# Nanobody substitutions against Golgi phosphoprotein 3

A proline just ahead of a helix marked this site on Golgi phosphoprotein 3 (GPP34) from Streptosporangiaceae, where helices met strands and loops. The binder was a 120-residue nanobody. All structures and binding outcomes here were computed, not measured.

Target sequence: MHDNSTGRIRLHARLAGLGLAAAILGELMLTGRTTVGLAAGQIRLVVLDTTPPEDALVRTALGHIIAEPSHRFHTWLQFFARTALADVAARMTAEGLLRPPGGRLSRRQAPADVNVAAWPGGRVNLAIQRGERLNVQDSVLLGLLVATGGNRLVLWEQSPKYFADSIAALPAPLRELIAQTEAAVGDSIISRR

Starting nanobody: EVQLVESGGGLVQPGGSLRLSCAASGFTISTYTMAWFRQAPGKEREFVAESFWNGGIKYGASVVGRFTMSRDDSKNTVYLQMNSLRAEDTAVYYCAASNGVGVRERADYWGQGTLVTVSS

The predicted pose of the binder on its target:
Amino acid sequence: MHDNSTGRIRLHARLAGLGLAAAILGELMLTGRTTVGLAAGQIRLVVLDTTPPEDALVRTALGHIIAEPSHRFHTWLQFFARTALADVAARMTAEGLLRPPGGRLSRRQAPADVNVAAWPGGRVNLAIQRGERLNVQDSVLLGLLVATGGNRLVLWEQSPKYFADSIAALPAPLRELIAQTEAAVGDSIISRR
Amino acid sequence: EVQLVESGGGLVQPGGSLRLSCAASGFTISTYTMAWFRQAPGKEREFVAESFWNGGIKYGASVVGRFTMSRDDSKNTVYLQMNSLRAEDTAVYYCAASNGVGVRERADYWGQGTLVTVSS
Repeated sequence: MHDNSTGRIRLHARLAGLGLAAAILGELMLTGRTTVGLAAGQIRLVVLDTTPPEDALVRTALGHIIAEPSHRFHTWLQFFARTALADVAARMTAEGLLRPPGGRLSRRQAPADVNVAAWPGGRVNLAIQRGERLNVQDSVLLGLLVATGGNRLVLWEQSPKYFADSIAALPAPLRELIAQTEAAVGDSIISRR
Repeated sequence: EVQLVESGGGLVQPGGSLRLSCAASGFTISTYTMAWFRQAPGKEREFVAESFWNGGIKYGASVVGRFTMSRDDSKNTVYLQMNSLRAEDTAVYYCAASNGVGVRERADYWGQGTLVTVSS
């Protein structure tokens, strides 16, 4: 009859991977390891501090950037997105936050379950409900969820004004991270045609 | 109205120290990248130091190890501590700000400058 569910799962996995890759890059920015620079009209990562982060996924990402510093931001985002979903899911399974893959439900759940477990849904949802401002880290994570469509899986309500206001309050480099993620999502949807 | 106002310049002997201040008004420096530049007579403007929005700091090669940039978000002010001053450090020192990718790529605001003279 149809295999549309397999195609939708693969698209969801790509979008979740983009969001998680962007979150890893955002963590590097928030912890002072990198920022963005503009050279010849292209957005690039700038390494500010090579001190290894404690988080292994973030540390590995920094190591790649240090080794090959000339790539465009878009290139790094796509590179990390290839493995981000699987790497995060494996860590969360080892920590007991996800069921191991292998069952019918586990296979169909992988991208949605990772989004629900990986993102700070509880505290973000309460802040939205109460009309409270998010801190910078949670505002970035909200912007990435919205950019990738993960908000529909994680957030209780869709509040476009709250989303826009939270993103607008961010430092410009973090708004650029969200914009580059939106562009990568758009490229993934178009190329699927 | 946005303003950046530098102060603390003056005459100092070689080997001496000065501390420059740059007080910002009309915006909050906490989410801005702030920088110091200098321009000696007849020369191009030179990058001195940059304090990024996320706490990262970079220095120009000619001043690394001698100058220290810092910021105090509660006073909306950045500082440049200049030690081991040399004659070639004589310049007008400018404070600059960017809310984007960095001051070296694009500055949104500039101060009027403060003169530092290093002379025997």

Numbering ran sequentially along each chain rather than by an antibody scheme. Initially, the nanobody's Thr31 (CDR1) and Trp53 (CDR2) lay against that proline, target Pro171, while CDR3 met target Val36 and Leu38. Each round made substitutions in the working design, the best nanobody so far.

## 1. Glycine 100 to leucine

Predicted affinity improved greatly after glycine 100 to leucine. The CDR3 glycine had only grazed target Ala172 and Pro173, whereas leucine packed against target Val36, Ala172 and Glu176, probably filling space between strand and helix. The binder's Glu105 also gained a hydrogen bond to the target's Leu38 backbone. This became the working design.

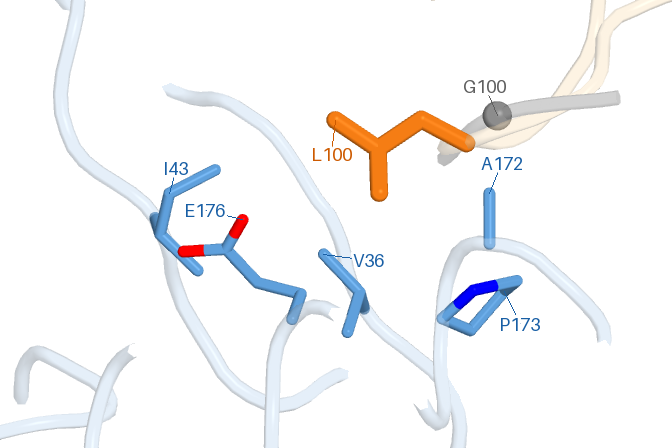
Glycine 100 to leucine near target Val36, Ala172 and Glu176, with the old side chain gray, the new one orange and target residues blue. Dashes in these pictures mark polar contacts in a single prediction; the text counts only contacts that most of the models share.

## 2. Threonine 33 to asparagine

Threonine 33 to asparagine made the nanobody bind about the same in prediction. Neither side chain at this CDR1 position touched the target consistently, and the substitution was set aside.

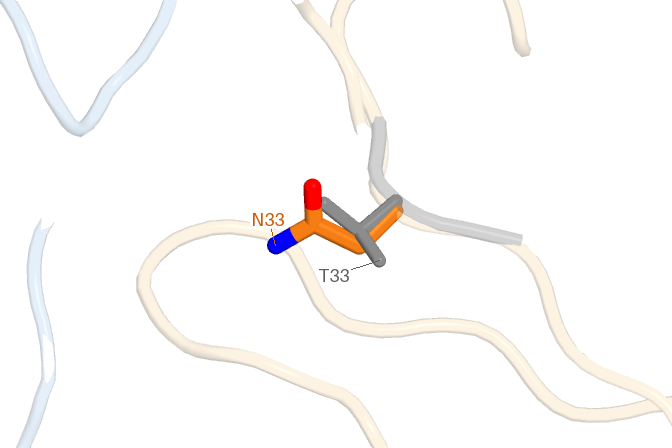
Threonine 33 to asparagine, with no target residue close enough to draw.

## 3. Phenylalanine 52 to valine, lysine 58 to serine

The variant with phenylalanine 52 to valine and lysine 58 to serine was a far weaker predicted binder than the working design. Both original CDR2 residues had rested on target Leu48, and Phe52 also on target Thr35. No reliable pose emerged, perhaps because the shorter side chains left that surface uncovered.

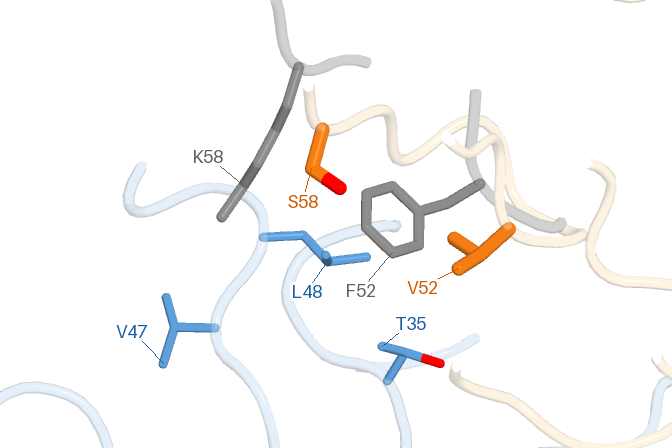
Phenylalanine 52 to valine and lysine 58 to serine near target Thr35 and Leu48.

## 4. Threonine 33 to asparagine, glutamate 105 to aspartate

With threonine 33 to asparagine and glutamate 105 to aspartate, one would expect tighter binding. Asn33 still made no lasting contact and had been neutral alone, which pointed to Asp105 in CDR3. The shorter acid kept the hydrogen bond to the target's Leu38 backbone and also packed against that residue. Both substitutions were carried forward.

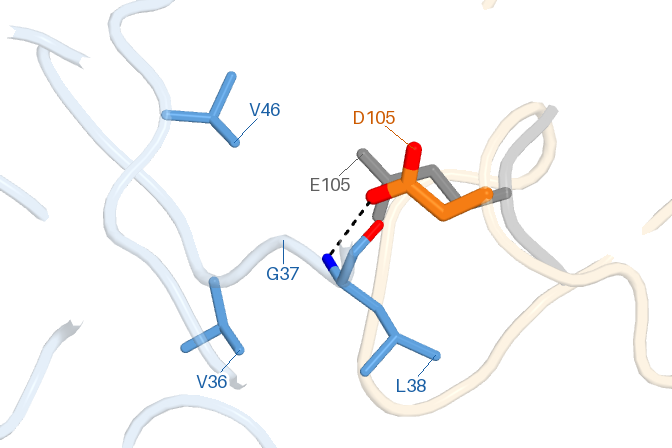
Glutamate 105 to aspartate near target Gly37 and Leu38.

## 5. Tryptophan 53 to isoleucine, arginine 106 to phenylalanine

Predicted affinity fell sharply after tryptophan 53 to isoleucine and arginine 106 to phenylalanine. Trp53 had covered target Met29, Pro171, Pro173 and Leu174 and hydrogen-bonded to target Thr35, while Arg106 in CDR3 only brushed target Leu38. Isoleucine lacked the broad ring and its hydrogen-bond donor, but without a dependable pose the two effects could not be separated.

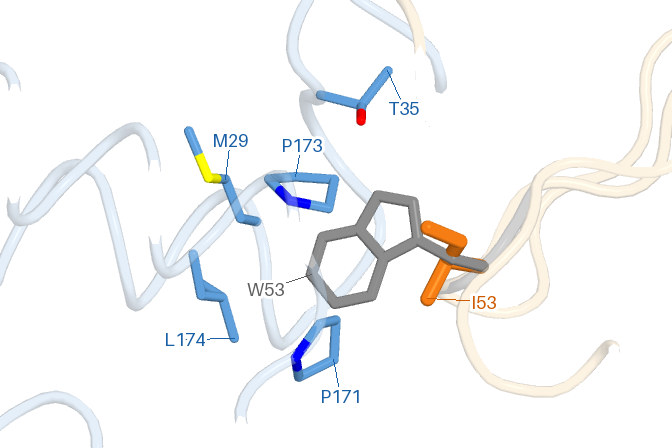
Tryptophan 53 to isoleucine, laid onto the earlier pose, near target Met29, Thr35 and Pro171.

## 6. Asparagine 54 to proline

Asparagine 54 to proline made the nanobody bind far worse in prediction. The CDR2 asparagine had hydrogen-bonded to the backbone of target Met29 and Thr34, which proline, having no donor, could not do. The pose shifted, and the binder's Phe52 and Trp53 lost target Thr35 while its Lys58 left target Leu48. New contacts with target Ala172 and Arg175 evidently did not compensate.

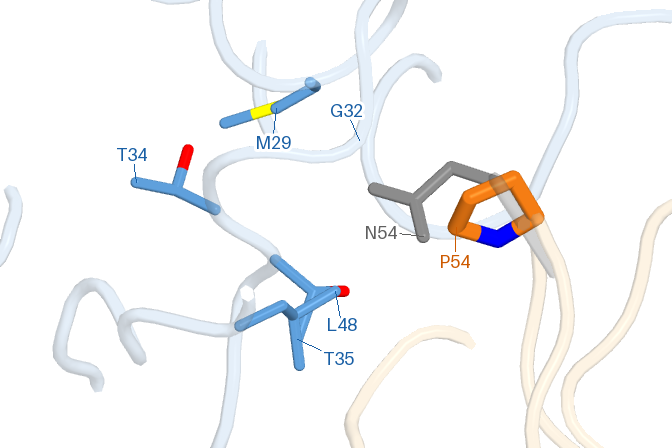
Asparagine 54 to proline near target Met29, Gly32 and Thr34.

## 7. Valine 101 to threonine, aspartate 105 to leucine

The variant with valine 101 to threonine and aspartate 105 to leucine was a much weaker predicted binder. Thr101 kept valine's contacts with target Gly37 and Leu38 but lost Val36. Leu105 packed on the same strand without aspartate's backbone hydrogen bond. Either loss could have mattered.

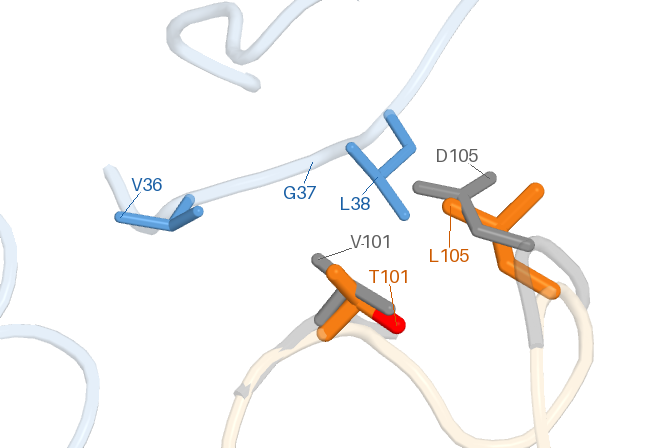
Valine 101 to threonine and aspartate 105 to leucine near target Val36, Gly37 and Leu38.

## 8. Asparagine 54 to threonine, aspartate 105 to glutamate

After asparagine 54 to threonine and aspartate 105 to glutamate, one would expect much weaker binding. Thr54 still touched target Gly32 but formed none of asparagine's backbone hydrogen bonds, and the binder's Phe52 lost target Thr35. Glu105 kept its bond to target Leu38 and added a salt bridge to target Arg44, which did not rescue the pair.

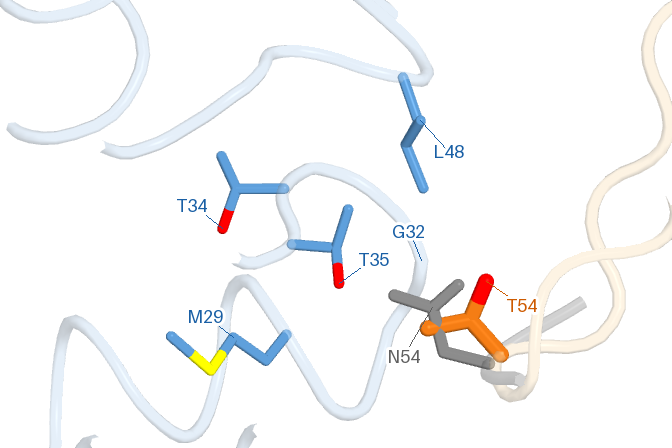
Asparagine 54 to threonine near target Met29, Gly32 and Thr34.

## 9. Leucine 100 to methionine, aspartate 105 to glycine

Computed affinity dropped steeply after leucine 100 to methionine and aspartate 105 to glycine. Methionine retained target Val36 and Glu176 but not Ala172, and glycine gave up the hold on target Leu38. The binder's Val101 also lost target Val36, suggesting a looser CDR3 overall.

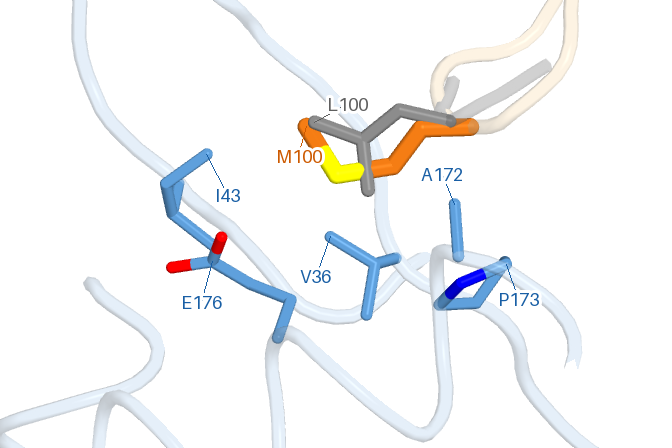
Leucine 100 to methionine near target Val36, Ala172 and Glu176.

## 10. Phenylalanine 52 to leucine, valine 101 to threonine

Phenylalanine 52 to leucine with valine 101 to threonine made the nanobody bind far worse in prediction. Leu52 reached target Leu48 but no longer Thr35. Thr101 kept valine's contacts, though it brought a hydroxyl to a largely nonpolar surface. Elsewhere, the binder's Asp105 let go of target Leu38, and its Asn54 of target Gly32.

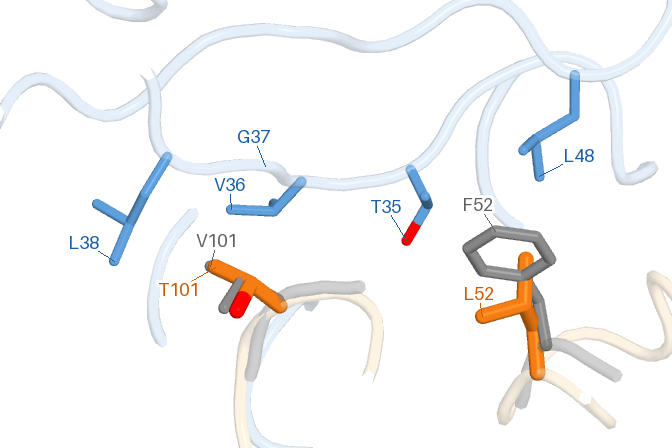
Valine 101 to threonine and phenylalanine 52 to leucine near target Thr35, Val36, Leu38 and Leu48.

## 11. Aspartate 105 to tyrosine

The aspartate 105 to tyrosine variant was a weaker predicted binder than the working design. The ring packed against target Gly37 and Leu38, but the backbone hydrogen bond disappeared, as did the packing of the binder's Val101 on target Leu38. Bulk seemed a poor replacement for that bond.

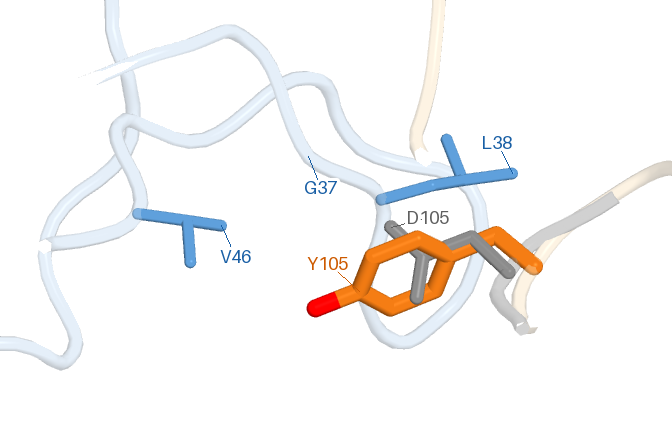
Aspartate 105 to tyrosine near target Gly37 and Leu38.

## 12. Phenylalanine 52 to glutamate, leucine 100 to tryptophan

With phenylalanine 52 to glutamate and leucine 100 to tryptophan, one would expect far weaker binding. No trustworthy pose was found. A charge may have been unwelcome where phenylalanine had covered target Thr35 and Leu48, or tryptophan too large for leucine's space beside target Val36.

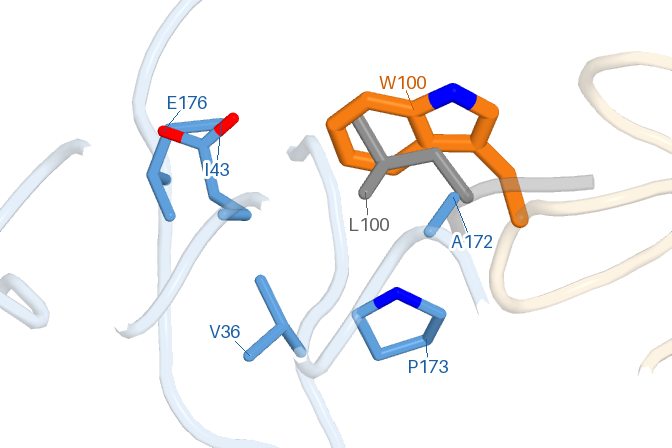
Leucine 100 to tryptophan near target Val36, Ala172 and Glu176.

## 13. Phenylalanine 52 to tryptophan, lysine 58 to leucine

Predicted affinity was greatly reduced after phenylalanine 52 to tryptophan and lysine 58 to leucine. Both replacements were hydrophobic, yet the variant could not be placed with confidence. The surface around target Leu48 may have required particular shapes as well as nonpolar character.

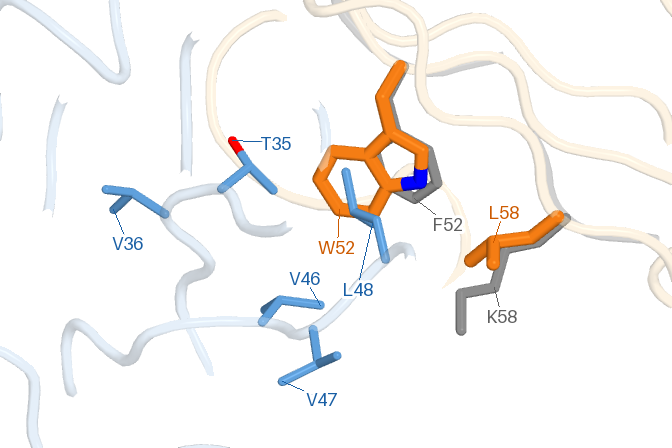
Phenylalanine 52 to tryptophan and lysine 58 to leucine near target Thr35 and Leu48.

## 14. Glycine 56 to valine, asparagine 99 to serine

Glycine 56 to valine with asparagine 99 to serine made the nanobody bind better in prediction. In CDR2, valine packed against target Gly32 and Leu48, where glycine had only skimmed Leu48. In CDR3, serine, like asparagine, hardly touched target Ala172 and Pro173. The binder's Trp53 gained target Leu30, while its Asn54 lost target Gly32. Added packing was a plausible cause, though neither substitution was tested alone. Both joined the working design.

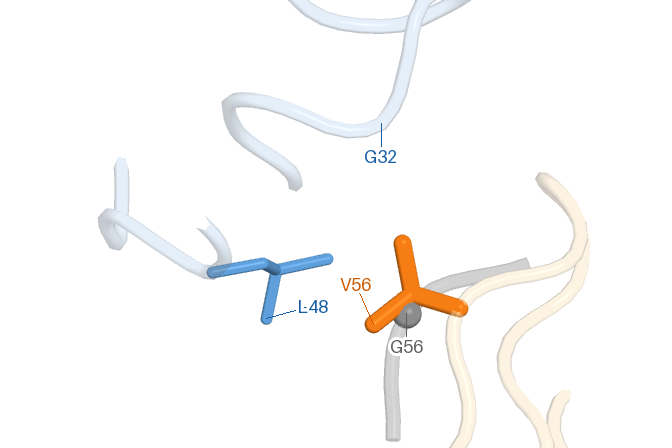
Glycine 56 to valine near target Gly32 and Leu48.

## 15. Lysine 58 to threonine, leucine 100 to glycine

The variant with lysine 58 to threonine and leucine 100 to glycine was a far weaker predicted binder. Lys58 had packed on target Leu48 and hydrogen-bonded to its backbone, whereas threonine made no consistent contact. Glycine surrendered the packing gained in round 1, and the binder's Trp53 lost target Leu30.

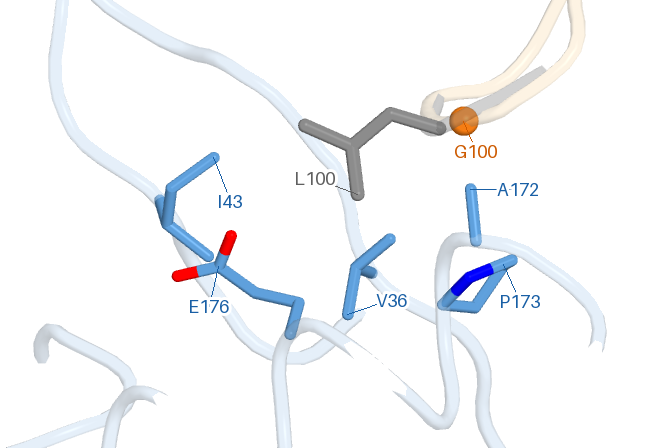
Leucine 100 to glycine near target Val36, Ala172 and Glu176.

## 16. Threonine 31 to leucine, tryptophan 53 to arginine

After threonine 31 to leucine and tryptophan 53 to arginine, one would expect much weaker binding. Both original residues had lain against target Pro171, and the variant had no reliable pose. Arginine's charge probably suited the nonpolar patch poorly, although Leu31 could also have contributed.

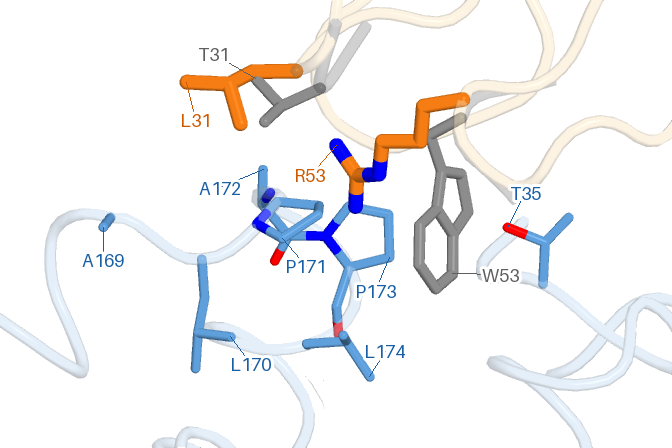
Tryptophan 53 to arginine and threonine 31 to leucine, laid onto the earlier pose, near target Thr35, Pro171 and Pro173.

## 17. Tryptophan 53 to leucine, leucine 100 to valine

Computed affinity fell greatly after tryptophan 53 to leucine and leucine 100 to valine. Again no pose was convincing. Both side chains shrank, which may have underfilled the spaces beside target Pro173 and Val36, and Leu53 had no side-chain donor for target Thr35.

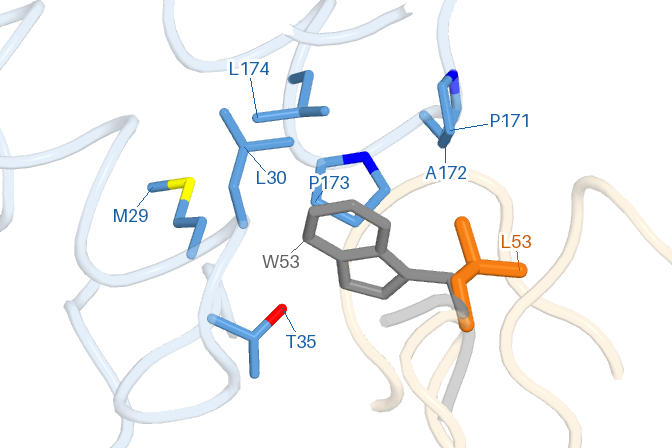
Tryptophan 53 to leucine near target Met29, Thr35, Pro171 and Pro173.

## The final design and what the target favored

The best design came from round 14. It carried threonine 33 to asparagine, glycine 56 to valine, asparagine 99 to serine, glycine 100 to leucine and glutamate 105 to aspartate. Its modelled interface was confident, and its predicted binding far exceeded that of the starting nanobody.

Final nanobody: EVQLVESGGGLVQPGGSLRLSCAASGFTISTYNMAWFRQAPGKEREFVAESFWNGVIKYGASVVGRFTMSRDDSKNTVYLQMNSLRAEDTAVYYCAASSLVGVRDRADYWGQGTLVTVSS

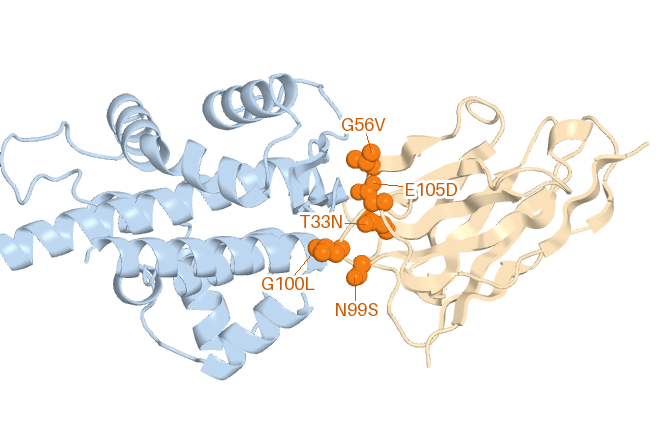
The final complex, with the target pale blue, the binder pale orange and side chains that differ from the start as orange spheres.

The predictions favored close nonpolar packing combined with hydrogen bonds to the target backbone. In CDR2, they favored Trp53 over the target's Met29 and Pro171 patch, with Phe52, Val56 and the long Lys58 around target Leu48. In CDR3, they favored the medium-sized Leu100 between strand and helix, and the small, nonpolar Val101 on the strand. Of these preferences, only Leu100 was isolated by a single substitution.

The polar anchors were the binder's Asn54, an amide bonding to target Met29 and Thr34, and Asp105, a short acid bonding to target Leu38. Binder Thr31 rested on target Pro171, while positions 33 and 99 contributed little contact. The predictions argued against replacing either aromatic residue in CDR2, shortening Lys58, resizing Leu100, or trading backbone hydrogen bonds for bulk.